The target is a DUF4258 domain-containing protein.

Target sequence: MDIDEVLKCLSNTTKENFKKTEHFEIRMGLRKDNLPTEEGLFEILTKNKPVGILKQKDDKFKVYYEFDEEHDIVVVISIKSVEPLQINLITIFPQDIEKGGRNNES

Starting minibinder sequence: SKLRKLLAYIRNGKYIYAIDFLEQQDKDFLSENFSPKFISLFRKYKATGSREVLEELIKKLEKFGEYLEFEMEAEED

This is the structural model for those sequences.
Amino acid sequence: MDIDEVLKCLSNTTKENFKKTEHFEIRMGLRKDNLPTEEGLFEILTKNKPVGILKQKDDKFKVYYEFDEEHDIVVVISIKSVEPLQINLITIFPQDIEKGGRNNES
Amino acid sequence: SKLRKLLAYIRNGKYIYAIDFLEQQDKDFLSENFSPKFISLFRKYKATGSREVLEELIKKLEKFGEYLEFEMEAEED
């Protein structure tokens, strides 16, 4: 899948399209003080446009969302299937906007 | 780092070394990286030496290594 196809998938989601991996749940809990709540995360995932997206190997995608004035959140996803749309949430971490990355298109 | 050493063991198929490495780590390292279910299986293996528990641990270590590698790649950009 290319980035444009992933962005289209992400623009048409509900909460039920996402499946949290065990790794994601651990990292979400570990980093909770610097991340939105789970409900806030799904609002972001289903309502907000990514501010950046990079393709990783094996059909994984690093997706950047605005969180606050100083930080993005980064979500690593994989598309498990398209019909029905199923997206695995692999991990999540906050990232300083000044560190960059969101403007890289590699 | 501890996570890179652990990943190297997993990627090279050195699962017993990975398990022995985990035994040397404190509770915070284990809880930060592994679910309560994994930790329970890990303790069961160390207590019993069960081959069936070991096989399940290896499967979980392989999945952990896959996801950790993607996470580290994402964090390093």

All structures and effects on binding described here come from computation, not from experiment.

Trial 1 makes the change E71A, and computed binding goes down sharply. In the template, the best design so far, E71 of binder helix 5 forms hydrogen bonds to the target's H23 and T91 and salt bridges to its R27 and R31. Alanine can supply none of these side-chain interactions, which probably explains why the variant has no reliable binding pose. The template keeps E71.

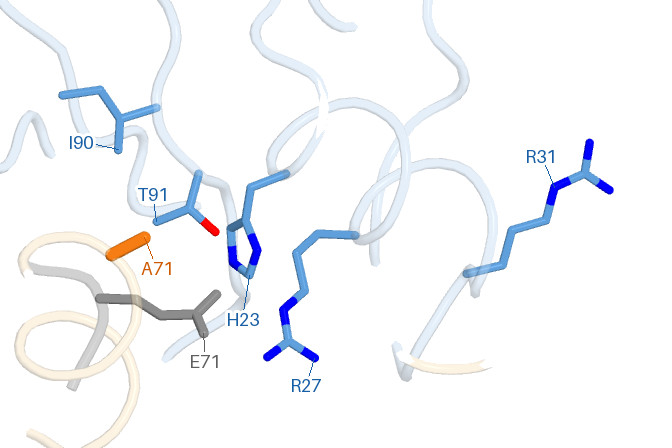
E71A beside the target's H23, R27, R31, I90 and T91, with the old side chain gray, the new one orange and target residues blue. Only one of the repeated predictions is pictured each time, with dashes for its possible hydrogen bonds; the text follows the consensus of the predictions, so the two can differ.

Trial 2, Y67D+F70M+E75M, gives a better predicted binder and becomes the template. All three positions lie in helix 5. D67 still rests against the target's H23 and I90 but gives up the tyrosine's contact with T21. M70 packs against target K60, where phenylalanine also met K57 and D58. M75 stays on target F93 and loses the glutamate's salt bridge to R31. A nonpolar methionine may suit that aromatic neighbor, but no single change can be credited.

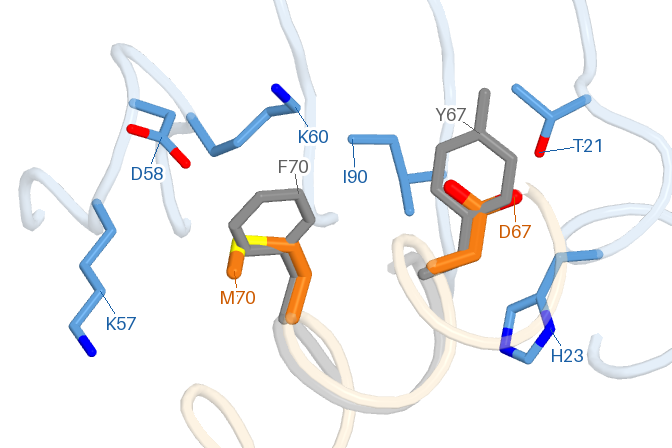
Y67D and F70M with the target's T21, H23, K57, D58, K60 and I90.

In trial 3, F34V leaves computed binding about level. Either side chain at this binder loop position only grazes the target's I26, so the aromatic ring appears dispensable. A salt bridge forms elsewhere, between binder K60 and target E22, without evident benefit. F34 is retained.

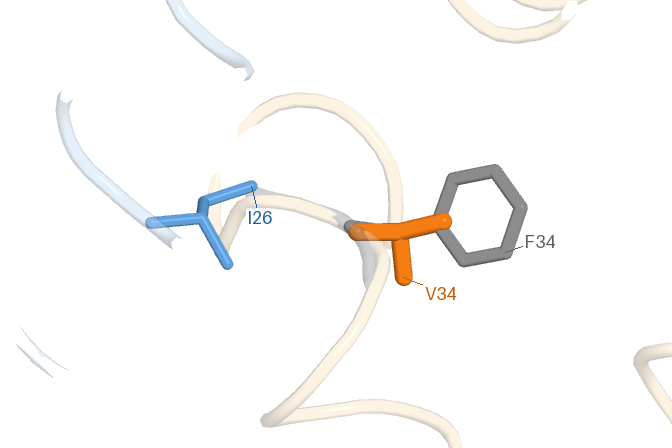
F34V next to the target's I26.

Trial 4 introduces E73D, with little effect on predicted binding. The glutamate in helix 5 packs against the target's K57 and pairs with its charge, whereas the shorter aspartate merely brushes Q56. Binder A74 also stops packing against target K62. These contacts seem to be expendable, and the template is unchanged.

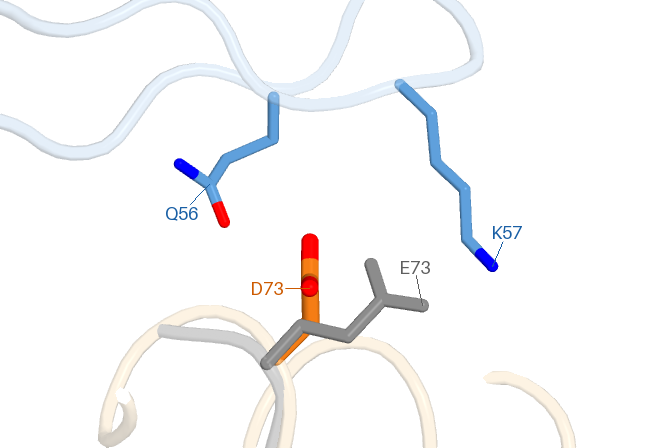
E73D with the target's Q56 and K57.

Trial 5, E32Y, is predicted to diminish binding greatly. E32, in binder helix 3, lies against the target's L30 and makes a backbone hydrogen bond to R27. With tyrosine, no convincing complex emerges. A backbone bond does not itself require glutamate, so the bulky ring or the lost negative charge may be responsible. E32 stays.

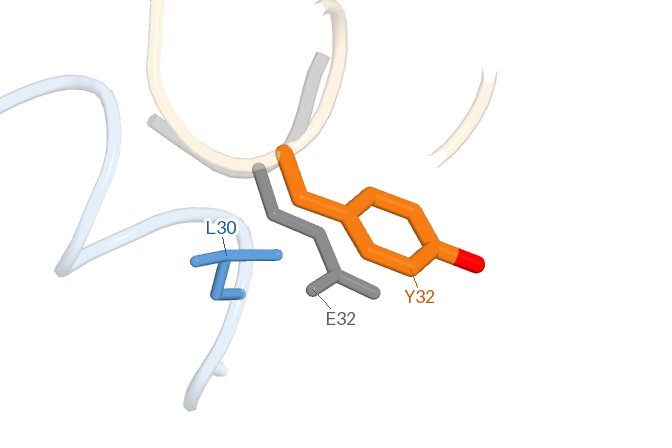
E32Y beside the target's L30.

Trial 6 combines E32F+L68E+E73K and yields a much poorer predicted binder, which is set aside. The variant has no dependable pose. It again puts a ring at position 32, adds a charge where binder L68 lightly touched the target's H23 and R27, and turns the partner of target K57 into a like-charged lysine. Trial 5 makes the ring a plausible cause, although the effects cannot be separated.

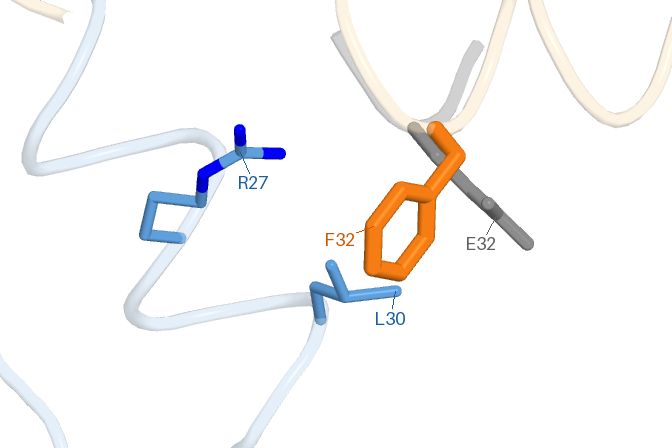
E32F, overlaid on the template's pose, with the target's R27 and L30.

With F34N in trial 7, computed binding falls steeply and the binder's placement becomes uncertain. The slight contact of F34 with target I26 does not explain this. Since valine is tolerated and polar asparagine is not, a hydrophobic side chain may be needed to hold the binder's own loop in shape. The change is dropped.

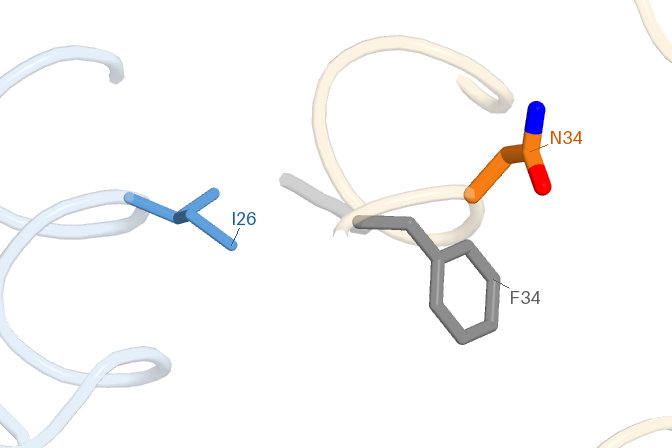
F34N, overlaid on the template's pose, near the target's I26.

N33K, in trial 8, is predicted to diminish binding severely. The asparagine in helix 3 forms a hydrogen bond to the target's R27, and the lysine variant finds no well-defined pose. Lysine cannot accept a hydrogen bond through its charged side chain and would probably be repelled by the arginine. The template keeps N33.

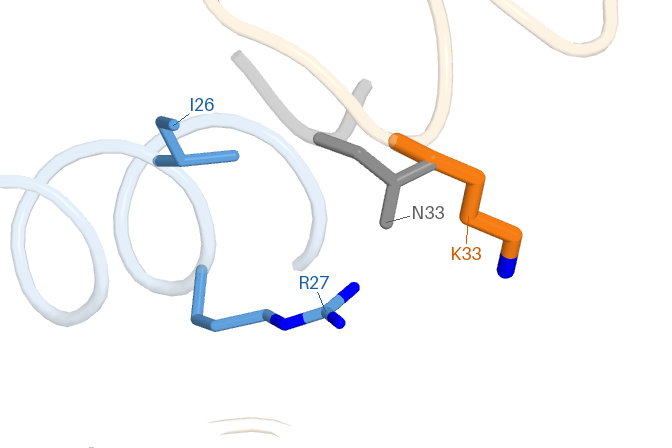
N33K with the target's I26 and R27.

Trial 9, S35A+L68H+A74S, produces a far poorer predicted binder and is not carried forward. In the template, loop residue S35 forms a hydrogen bond to target E22, L68 skims target H23 and R27, and A74 sits against target K62 and F93. The variant cannot be placed reliably. Removing the hydroxyl at 35 or adding polarity at 68 or 74 could each contribute.

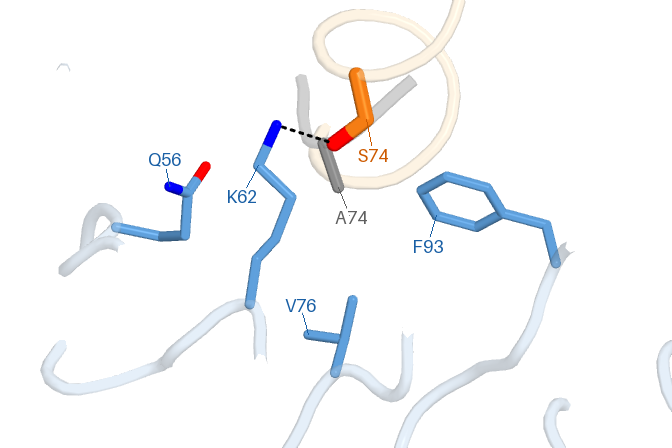
A74S among the target's Q56, K62, V76 and F93.

Trial 10 tests E71N, and computed binding again goes down by a wide margin, with no trustworthy pose. Asparagine can form hydrogen bonds, but it is shorter than glutamate and uncharged. Polarity alone therefore seems insufficient to engage the target's H23, T91, R27 and R31, and E71 remains.

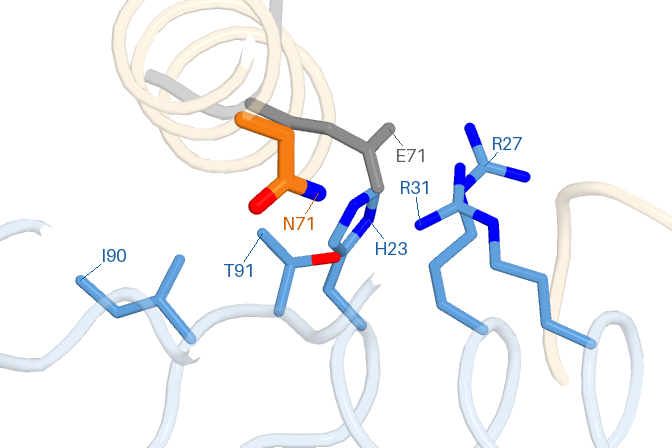
E71N, overlaid on the template's pose, with the target's H23, R27, R31, I90 and T91.

In trial 11, A74F makes a much poorer predicted binder. The alanine in helix 5 packs against the target's K62 and F93 while its backbone forms a hydrogen bond to K62. Such a close approach probably leaves no room for a phenyl ring, and the modelled complex becomes unreliable. A74 is kept.

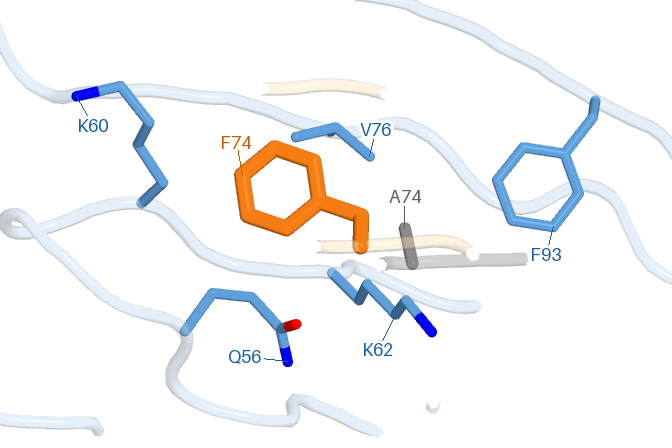
A74F with the target's Q56, K60, K62, V76 and F93.

Trial 12, E71L, is predicted to diminish binding heavily and is discarded. Leucine restores much of the bulk that alanine lacks, yet it too gives no credible pose. Taken together, the three replacements suggest that this site needs a carboxylate that can reach the target's R27 and R31.

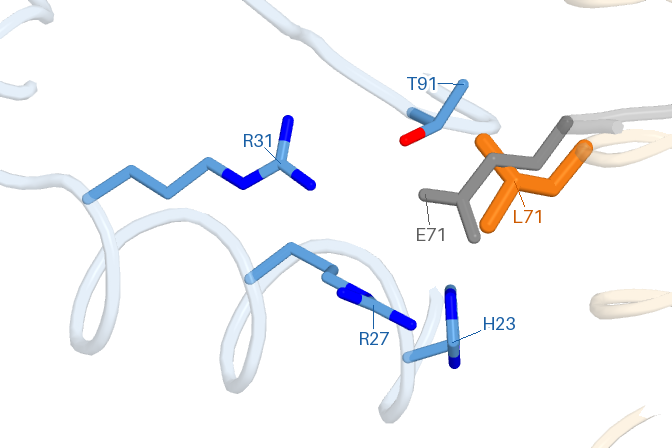
E71L facing the target's H23, R27, R31 and T91.

With D77Q in trial 13, computed binding goes up, and the variant becomes the template. The aspartate at the binder's C-terminus only brushes the target's Q56, K62 and K99. Glutamine packs against target L54 and forms a hydrogen bond to Q56, and binder E69 gains a salt bridge to target K57. The longer, neutral side chain seems better able to settle on this target strand.

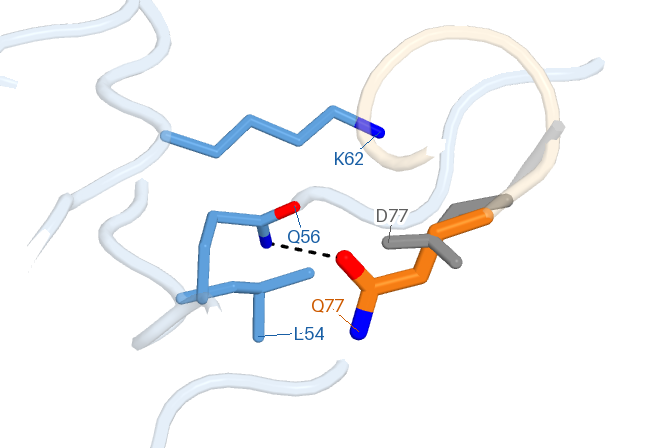
D77Q with the target's L54, Q56 and K62.

Trial 14, A74R, gives a far poorer predicted binder, with no settled position on the target. Arginine brings a long side chain to the spot where alanine fits against target K62 and F93, and a positive charge close to that lysine. Crowding would account for both this result and A74F. The template retains alanine.

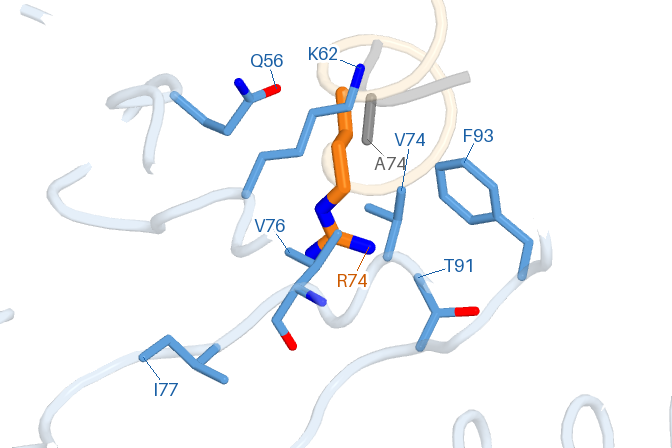
A74R, overlaid on the template's pose, with the target's Q56, K62, V74, V76, I77, T91 and F93.

I19K, in trial 15, is predicted to boost binding and joins the template. Position 19 lies in binder helix 2, and neither isoleucine nor lysine makes a persistent contact with the target. The contacts do not explain the gain, which may arise indirectly through the binder's own structure.

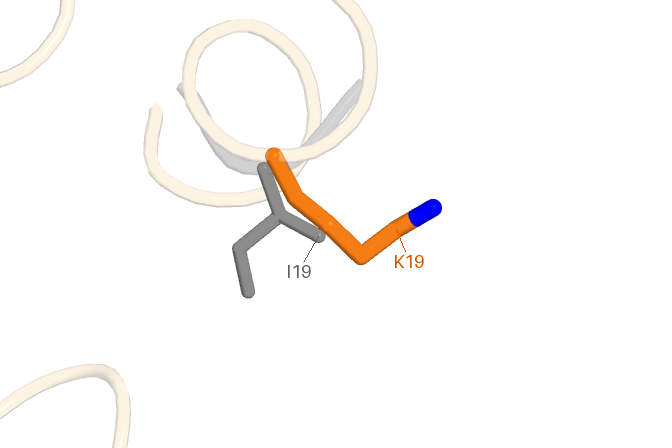
I19K, with no target residue close enough to be drawn.

In trial 16, M75W sends computed binding down sharply. Tryptophan still packs against the target's F93, but the backbone hydrogen bond that M75 makes to target K99 disappears, as does the bond from binder Q77 to target Q56. The large, rigid ring may displace the end of the binder. M75 stays.

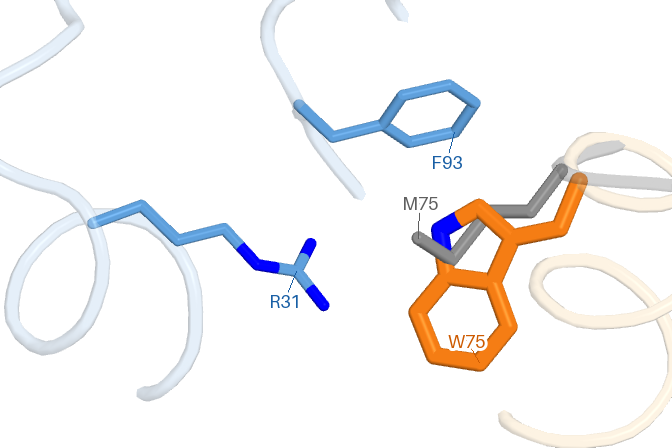
M75W with the target's R31 and F93.

Trial 17, M70A, gives a better predicted binder and is adopted. Methionine packs against the target's K57 and K60. Alanine keeps the K60 contact, and a backbone hydrogen bond to target Q56 appears, although binder E69 loses its salt bridge to K57. A smaller side chain may let helix 5 lie closer to the target strand.

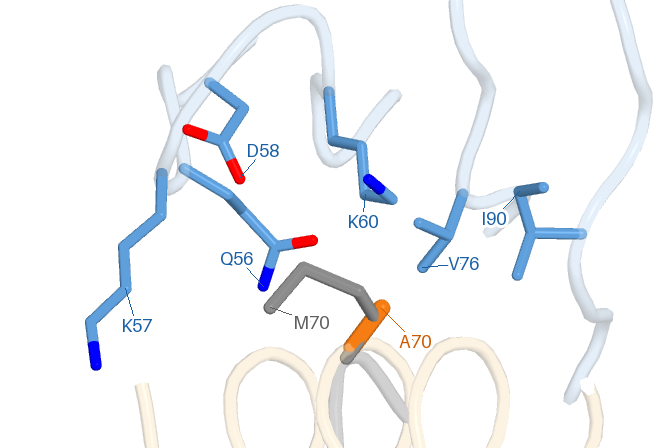
M70A with the target's Q56, K57, D58, K60, V76 and I90.

The best design overall differs from the start by I19K+Y67D+F70A+E75M+D77Q. It is a far better predicted binder, and its interface is modelled with confidence.

Final sequence: SKLRKLLAYIRNGKYIYAKDFLEQQDKDFLSENFSPKFISLFRKYKATGSREVLEELIKKLEKFGEDLEAEMEAMEQ

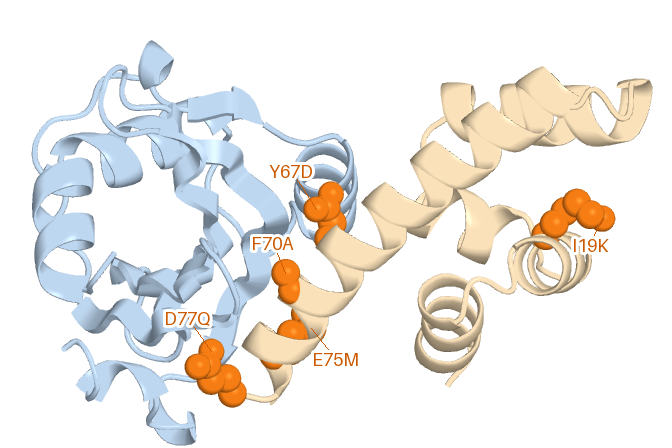
The final complex, with the target pale blue, the binder pale orange and side chains that differ from the start as orange spheres.

The predictions favor a binder that engages both the target helix bearing H23, R27 and R31 and the neighboring strands. The clearest requirement is glutamate at binder position 71, where it pairs with both arginines and forms hydrogen bonds to target H23 and T91. Binder E32 and N33 also hold R27, and S35 bonds to target E22, although serine's contribution is not tested alone. Binder position 34 appears to need a hydrophobic residue despite its marginal contact.

Along the strands, the predictions favor alanine at binder positions 70 and 74, where the backbone bonds to target Q56 and K62. They also favor glutamine at 77, which in the final design lies against target L54 and bonds to the backbone of K55. Methionine at 75 and aspartate at 67 are compatible with target F93 and with H23 and I90, respectively. Position 73 tolerates either acidic residue, and lysine at 19 helps for reasons the interface does not show.

The changes to avoid, according to the predictions, are removal of the charge at binder position 71, aromatic rings at 32, lysine at 33, asparagine at 34, large side chains at 74 and tryptophan at 75.